Scientist: The target is 50S ribosomal protein L7 from the Terrabacteria group: MSKHVPERMCVACRRRRPKGELLRLLLTTAGVEIDPTGKKPGRGAYVCKDSPECWEEKKLRRFAKGQAKALSEALRAFFA

The starting antibody Fv, numbered sequentially along each chain, is: VH: EVQLQQSGPVLVKPGASVKISCKASGYDFTEAYTHWVRQSNGKSLEWIGRIKPSNGGTSYKHNFKDKASLTVDKSSSTAYMELHSLTSEDSAVYYCARGWTGYWGQGTTLTVSS VL: QAVVTQESALTTSPGETVTLTCRSSTGAVTSKNLPNWVQEKPDHLFTGLIAGTSFRNPGVPARFSGSLIGDKAALTITGAQTEDEAIYFCALYFNGLGVFGGGTKLTVL

Predicted starting complex, target first:
């Protein structure tokens, strides 16, 4: 019996990684939220843990648009 | 919900060591540093240090390098701070916090009294 | 060593806008310093308000906002309320090391 570890794609670097290496984000009408439990209902997206390059505003702009700066700062604080 | 539950208050004599625990729940314990901070009676907050649970890596404020030792137990999602060679100047409330965000434990009162 | 400086005390009234500031002895505060604002209410009740310049933590009222103003980090309370009477700490991050300011006692009369 093999264990399959689900993979997801990081919205910043576009690499596929095991889900446990990624932090879940929620896209809500009020903006992007960090979901540390991984269990909140709603549309999820993912960003690399332990990869500060993936928390840069530029790398997040396609995903978060006008909220990329705020998300970048929140991620840097979340992981610091 | 993110929670950090700290061990109860401690009363010890000078020269002792104590170990304060901080049990995390509601997040992946390995994803963020655990920070330790103290507040002496009527004083500002002092940052002590941080530990990365995934690899045990630590950083300490220089004046705490010989005072505090930070460890983790990943299997129980618990961070520990051991304080050494206690004096009355170490009497304070000690807090753990997840990341540089704002989730704080409830605090652990340490009283060092002869 | 970096010293983080805050106003020691400020007084405001309900409905007014008040801004608390946070200055570094090493130079201008930038987003790389990850400004962090924490509220202390009586009996050591600490609540993180703002992380990383402007990110409002979940559950924090919208009247609290963070920013960089000139060379300082700032916490603005737009429409202060009596329950906002508290001590507010700023913390700055310097290459993996945290430094707290001395705190600002905010009185709301």
């Amino acid at each position: 019996m093999s264990k399959h570890v689900p993979e997801r794609m990081c919205v910043a670097c576009r690499r596929r990684r095991p889900k446990g290496e990624l932090l879940r984000l929620l896209l809500t009408t009020a903006g992007v939220e960090i979901d540390p439990t991984g269990k909140k209902p709603g549309r999820g997206a993912y960003v690399c843990k332990d990869s500060p390059e993936c928390w840069e505003e530029k790398k997040l702009r396609r995903f978060a648009k006008g909220q990329a700066k705020a998300l970048s700062e929140a991620l840097r604080a979340f992981f610091a | 919900e993110v929670q950090l539950q700290q061990s109860g208050p401690v009363l010890v004599k000078p020269g002792a060591s104590v170990k304060i625990s901080c049990k995390a729940s509601g997040y992946d314990f390995t994803e963020a540093y655990t920070h330790w901070v103290r507040q002496s009676n009527g004083k500002s907050l002092e940052w002590i240090g941080r530990i990365k649970p995934s690899n045990g890596g630590t950083s300490y404020k220089h004046n705490f390098k010989d005072k505090a030792s930070l460890t983790v137990d990943k299997s129980s999602s618990t961070a520990y701070m051991e304080l050494h060679s206690l004096t009355s100047e170490d009497s304070a409330v000690y807090y753990c916090a997840r990341g540089w965000t704002g989730y704080w434990g409830q605090g652990t009162t340490l009283t060092v009294s002869s | 060593q970096a010293v983080v400086t805050q106003e020691s005390a400020l007084t405001t009234s309900p409905g007014e806008t008040v801004t608390l500031t946070c200055r570094s002895s090493t130079g201008a505060v930038t987003s790389k310093n990850l400004p962090n604002w924490v509220q202390e209410k009586p009996d050591h009740l600490f609540t993180g308000l703002i992380a990383g310049t402007s990110f409002r933590n979940p559950g924090v009222p919208a009247r609290f906002s963070g920013s960089l103003i000139g060379d300082k980090a700032a916490l603005t309370i737009t429409g202060a309320q009596t329950e906002d009477e508290a001590i507010y700490f700023c913390a700055l991050y310097f290459n993996g090391l945290g430094v707290f300011g001395g705190g600002t006692k905010l009185t709301v009369l």

Colleague: All structures and binding outcomes here are computed rather than measured.

Scientist: What does heavy-chain Y33A+K52R with light-chain Y93W do?

Colleague: It is predicted to be tolerated, ranking about level with the starting design, which remains the reference. In CDR-H1, A33 gives up the tyrosine's packing on A80, the target's last residue. In CDR-H2, R52 exchanges a salt bridge with target D50 for a hydrogen bond to the F79 backbone. In CDR-L3, W93 still packs on A80. Losses and gains may cancel.

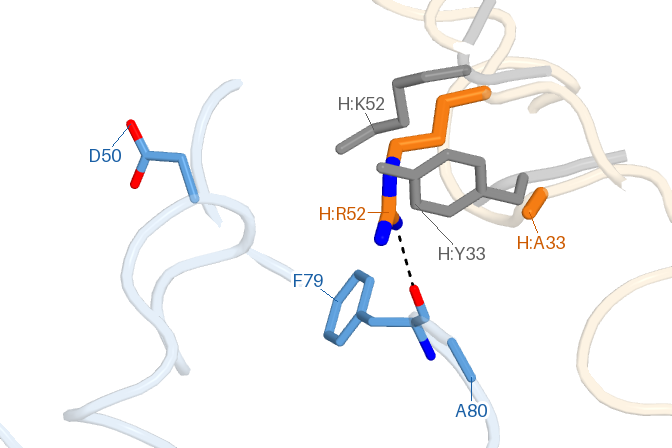
Heavy-chain Y33A+K52R near target D50, F79 and A80, with old side chains gray, new ones orange and target residues blue. The close-ups each come from a single predicted structure, whose polar contacts are dashed; the description keeps to bonds found in a majority of the models.

Scientist: And light-chain G52K, in CDR-L2?

Colleague: It ranks far lower. The glycine lies just against E73 and A77 on the target's helix, and with lysine the complex cannot be placed confidently. Although a positive charge might seem to suit E73, there is probably too little room for so long a side chain.

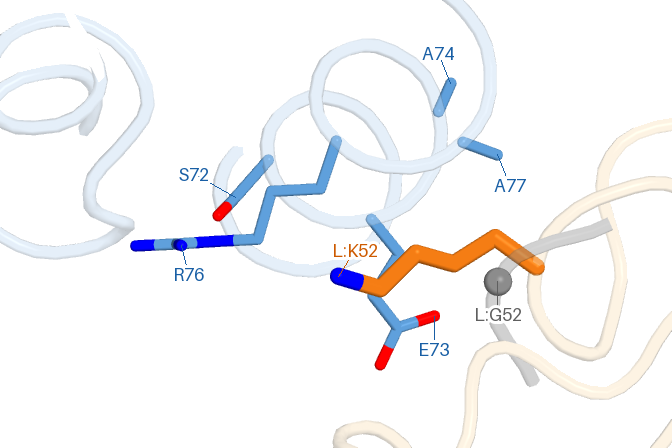
Light-chain G52K beside target E73, R76 and A77.

Scientist: How does heavy-chain A32L with light-chain G98W fare?

Colleague: The pair underperforms in silico. L32 turns a faint contact with target F78 into packing on F78 and F79. W98, in CDR-L3, reaches A80 where glycine had no steady contact. But heavy-chain W100 loses its backbone hydrogen bond to target A77, and heavy-chain E31 comes near the like-charged target D50. The added bulk may shift the fit.

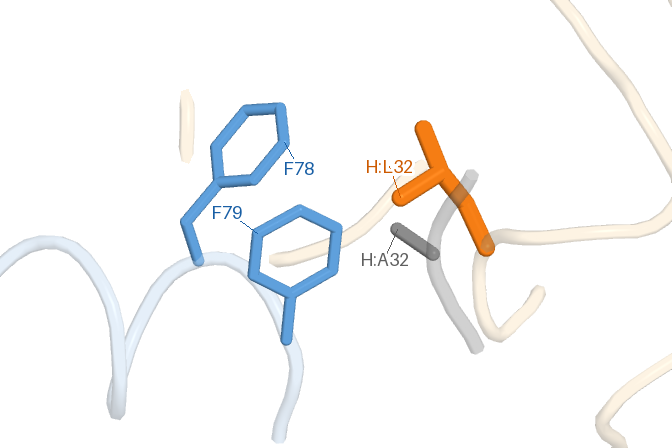
Heavy-chain A32L with target F78 and F79.

Scientist: What about heavy-chain T101R, in CDR-H3?

Colleague: That is predicted to destabilize the complex. Threonine packs on target A77, whereas arginine packs on F78, and heavy-chain R98 gains a hydrogen bond to the F78 backbone. The contacts don't explain the drop, though another positive charge beside these nonpolar residues may be costly.

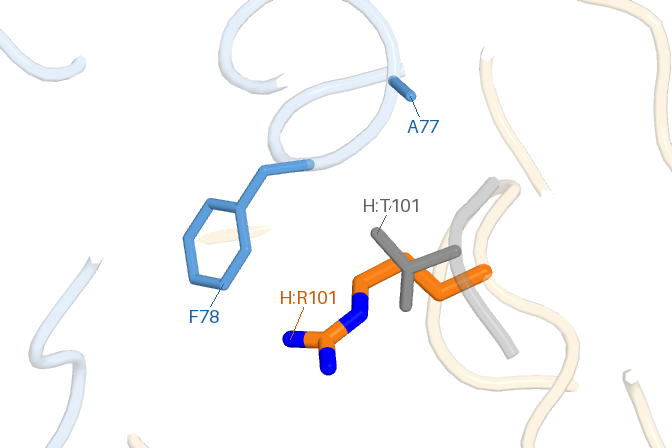
Heavy-chain T101R near target A77 and F78.

Scientist: In the same loop, heavy-chain G99R?

Colleague: It ranks lower. Glycine sits lightly against target A77, F78 and A80, while the arginine candidate has no reliable modelled arrangement. I infer that the space is too tight for a large charged residue.

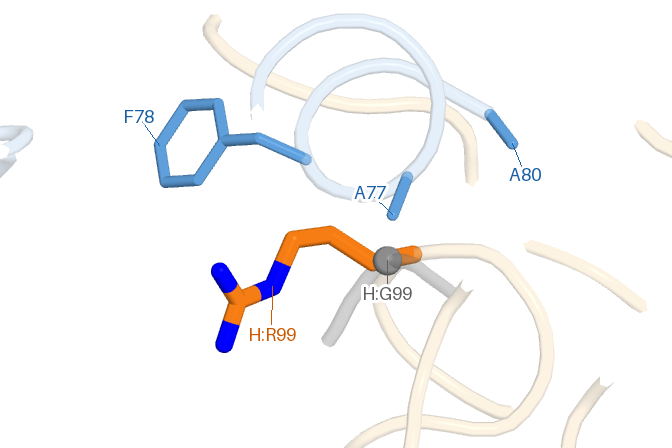
Heavy-chain G99R among target A77, F78 and A80.

Scientist: What happens with heavy-chain Y33Q+R98K?

Colleague: The combination is predicted to be damaging. Y33 packs on target A80 and R98 on F78, but after the edits the binding geometry is uncertain. Both replacements lack the broad flat groups of the originals, which could matter, but their effects can't be separated.

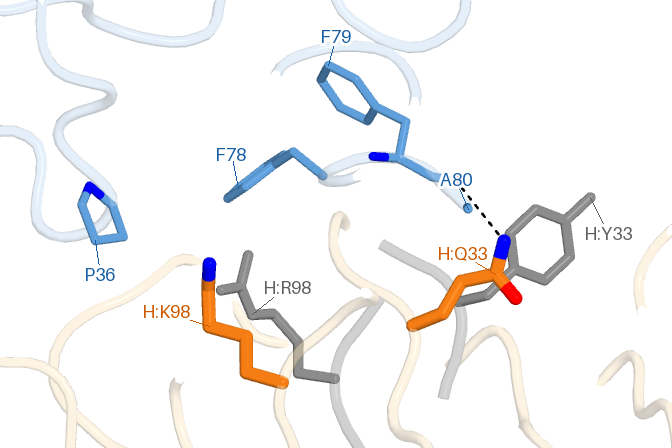
Heavy-chain Y33Q+R98K with target P36, F78, F79 and A80.

Scientist: And heavy-chain H35V, in CDR-H1?

Colleague: This candidate underperforms in silico. Histidine hydrogen-bonds to the backbone of target A80. Valine's side chain cannot do that and only grazes the residue. New packing between heavy-chain V2 and target P36 apparently doesn't make up for the lost polar partner.

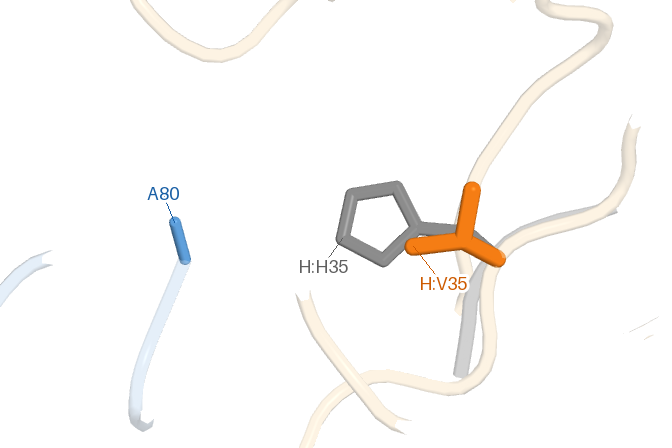
Heavy-chain H35V next to target A80.

Scientist: How about light-chain L34Y, in CDR-L1?

Colleague: It ranks lower than the reference. Leucine packs on target R76, and tyrosine extends that to A77 and A80. Contacts also appear elsewhere, with target P36 and I34. None of this accounts for the decline, though a ring here may nudge the helix out of its preferred position.

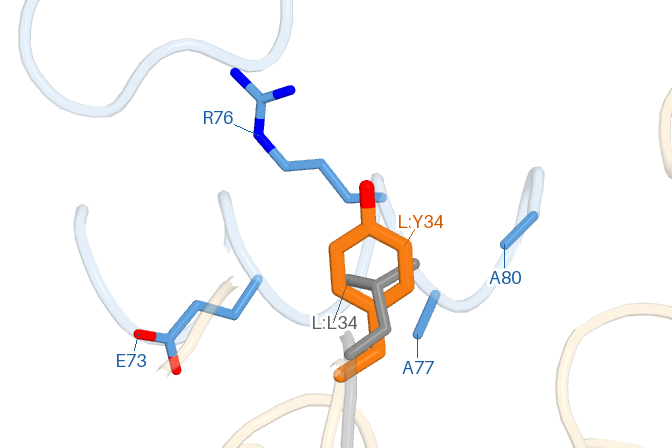
Light-chain L34Y near target R76, A77 and A80.

Scientist: What comes of heavy-chain E31D with light-chain F55Y?

Colleague: It ranks far higher and becomes the reference. D31, in CDR-H1, keeps the salt bridge to target K49 and the packing on K49 and F78 with a shorter side chain. Y55, in CDR-L2, packs on target A70 as well as the original A74. Heavy-chain K52 loses its salt bridge to target D50. A snugger fit is plausible, but neither edit can be credited alone.

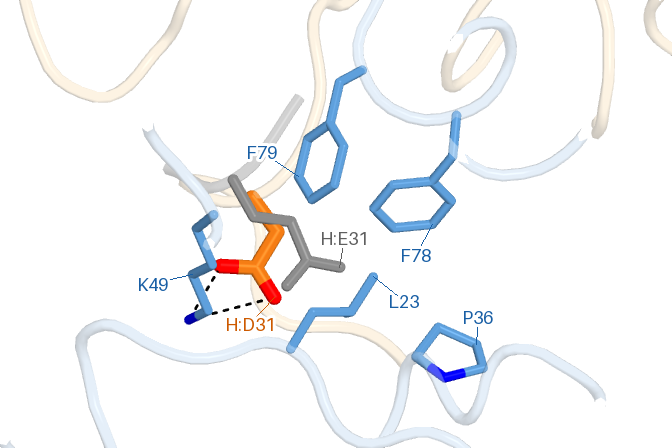
Heavy-chain E31D with target K49, F78 and nearby residues.

Scientist: On that background, heavy-chain G26T+R50D with light-chain L34F?

Colleague: That is predicted to be severely damaging. T26, in CDR-H1, still only brushes target T37, and D50, in CDR-H2, loses arginine's faint contact with A80. F34 spreads from target R76 onto A77 and A80, as tyrosine did. Meanwhile heavy-chain D31 and R98 come off target F78, and W100 loses its backbone bond to A77. Those losses seem to outweigh the contacts gained.

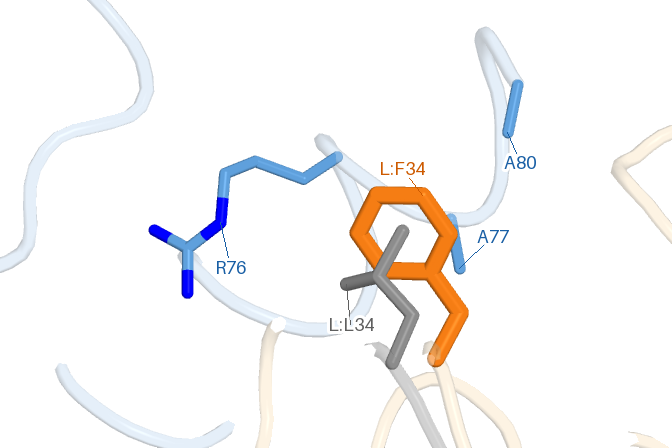
Light-chain L34F against target R76, A77 and A80.

Scientist: What does heavy-chain W100G do in CDR-H3?

Colleague: It ranks far lower. Tryptophan packs on target A77 and bonds to it backbone to backbone, while glycine scarcely reaches it. Light-chain contacts with target E73 and A80 also go, although heavy-chain K52 regains its salt bridge. The large ring probably both covers the helix and steadies the loop.

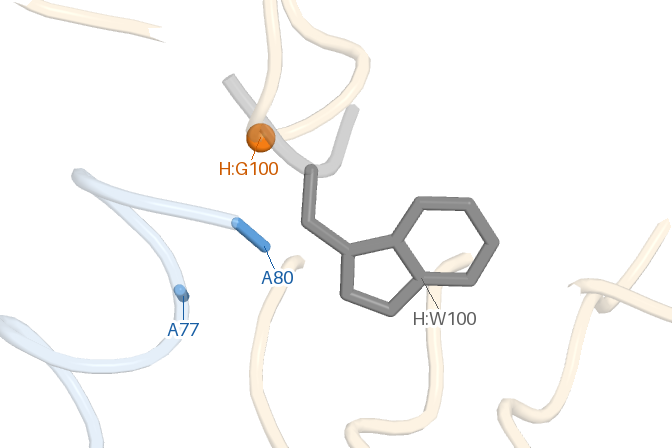
Heavy-chain W100G beside target A77 and A80.

Scientist: And light-chain Y93L?

Colleague: It outperforms the reference in silico and takes its place. Tyrosine packs on target A80, leucine makes only slight contact, and the salt bridge from heavy-chain K52 to target D50 returns. Perhaps the smaller side chain lets the target settle differently, though the earlier candidate with tryptophan here shows that bulk can be accommodated.

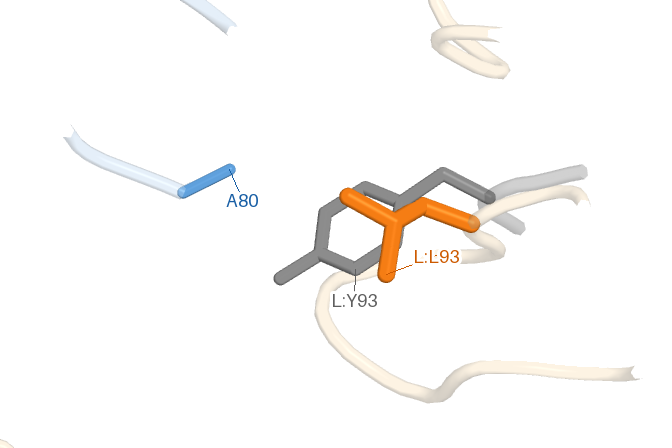
Light-chain Y93L near target A80.

Scientist: How does heavy-chain G26R+G99S with light-chain S31T compare?

Colleague: It is predicted to be tolerated, with no real gain, so the reference stays. R26 remains marginal to target P36 and T37, and T31, in CDR-L1, keeps a backbone hydrogen bond to R76. Unlike glycine, S99 packs on target F78 and hydrogen-bonds to its backbone. Heavy-chain W100 adds a backbone bond to A80, yet the ranking doesn't reflect these additions.

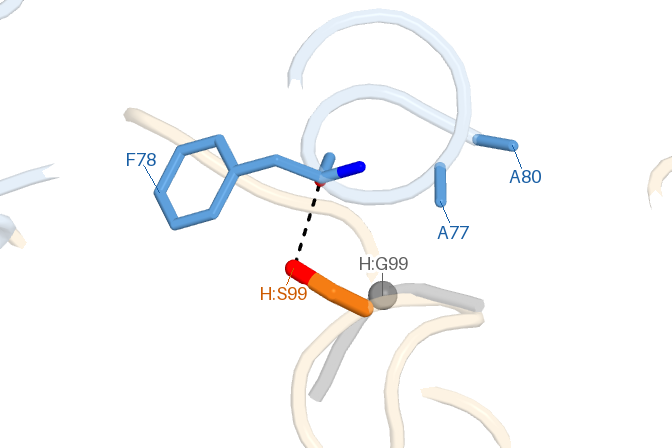
Heavy-chain G99S with target A77, F78 and A80.

Scientist: What about heavy-chain Y33R+W100G?

Colleague: It is predicted to destabilize the complex greatly. R33 preserves the packing on target A80 and adds a hydrogen bond to the F79 backbone. G100 keeps the backbone bond to A77 but not the packing, and heavy-chain T101 loses A77 and F78. Since W100G alone also fell steeply, the missing ring is the likely cause.

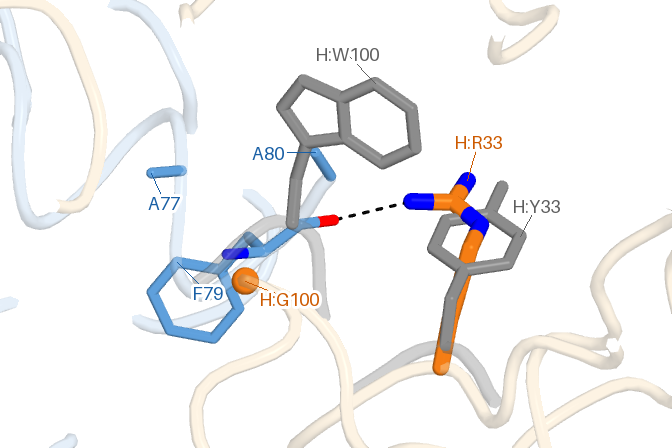
Heavy-chain Y33R+W100G near target A77, F79 and A80.

Scientist: And light-chain K32Q+G52I?

Colleague: This pair ranks lower. Position 32, in CDR-L1, is barely in reach of target R76 either way. I52 packs on target E73 and A77, where glycine only skimmed E73. Given the lysine result, crowding at 52 is a reasonable suspicion, though the edit isn't isolated.

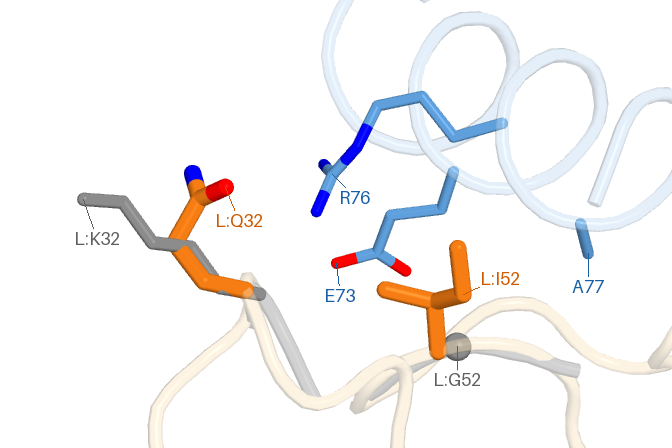
Light-chain K32Q+G52I with target E73, R76 and A77.

Scientist: What happens with light-chain T53D+Y55K, both in CDR-L2?

Colleague: It underperforms in silico by a wide margin. D53 gains a salt bridge to target K69, but replaces threonine's side-chain hydrogen bond to E73 with a nearby like charge. K55 abandons the packing on target A70 and A74 and bonds to the V32 backbone. Repulsion and lost nonpolar contact could both contribute.

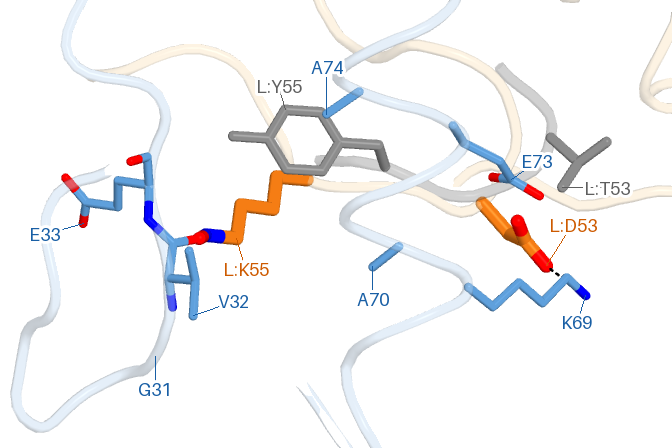
Light-chain T53D+Y55K with target V32, K69, A70, E73 and A74.

Scientist: How does heavy-chain D28T+T101L with light-chain G52S fare?

Colleague: It is predicted to be advantageous and is carried forward as the reference. T28, in CDR-H1, trades the salt bridge to target K49 for a backbone-to-backbone bond with P36. L101 has no steady contact, whereas threonine packed on A77 and F78. S52 packs on target E73, seemingly small enough to fit. Light-chain T53 loses a hydrogen bond to E73, but Y55 now packs there and heavy-chain W100 packs on A80. Which edit matters most is unresolved.

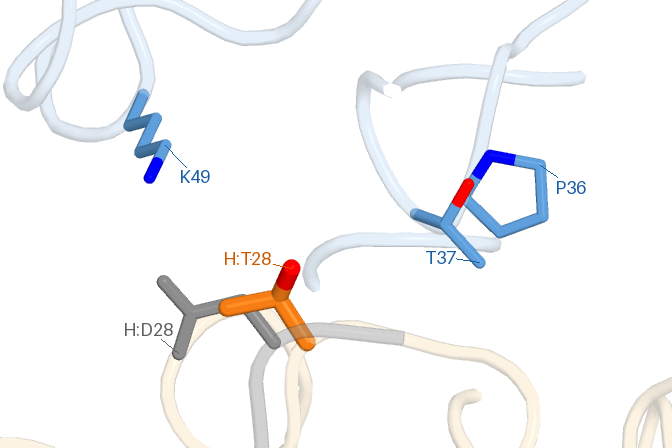
Heavy-chain D28T near target P36, T37 and K49.

Scientist: And heavy-chain G99S by itself?

Colleague: It ranks about the same, leaving the reference unchanged. Serine again replaces glycine's light contacts with packing on target F78 and a hydrogen bond to its backbone, while heavy-chain W100 bonds to the A80 backbone. A small residue appears to fit, without a predicted benefit.

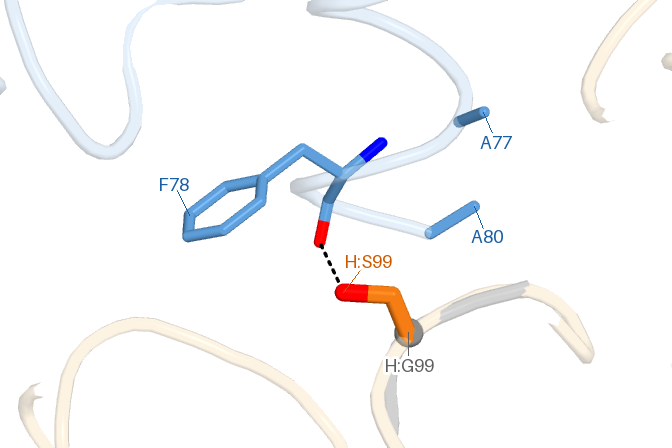
Heavy-chain G99S beside target A77, F78 and A80.

Scientist: Which design is best overall?

Colleague: The one with heavy-chain D28T+E31D+T101L and light-chain G52S+F55Y+Y93L. It ranks far higher than the start, with a confidently predicted interface. Its sequence is: VH: EVQLQQSGPVLVKPGASVKISCKASGYTFTDAYTHWVRQSNGKSLEWIGRIKPSNGGTSYKHNFKDKASLTVDKSSSTAYMELHSLTSEDSAVYYCARGWLGYWGQGTTLTVSS VL: QAVVTQESALTTSPGETVTLTCRSSTGAVTSKNLPNWVQEKPDHLFTGLIASTSYRNPGVPARFSGSLIGDKAALTITGAQTEDEAIYFCALLFNGLGVFGGGTKLTVL

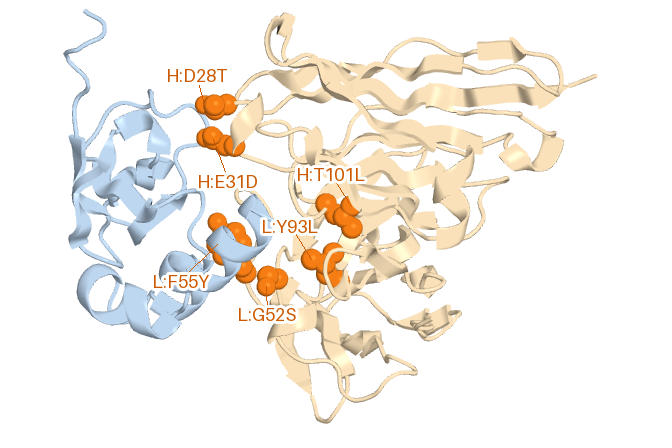
The whole final complex, with the target pale blue, the binder pale orange and side chains that differ from the start as orange spheres.

Scientist: So what does this target want from a binder?

Colleague: The predictions favor a close fit around its last helix and terminal A80. On the heavy chain, that means tryptophan at 100 against target A77, a hydrogen-bonding residue like H35 for the A80 backbone, and glycine or serine at 99. The best design also covers target F78 with heavy-chain D31, A32 and R98, and pairs D31 with target K49 and K52 with target D50.

On the light chain, they favor leucine at 34 against target R76, leucine at 93, a small residue at 52, neutral polar groups facing target E73, and an aromatic at 55 over A70 and A74.

They disfavor removing the heavy-chain W100 ring, arginine at heavy-chain 99 or 101, bulk at light-chain 52, rings at light-chain 34 and, less certainly, an acid beside target E73. Extra contacts alone often bring no predicted gain, so preserving the central fit comes first.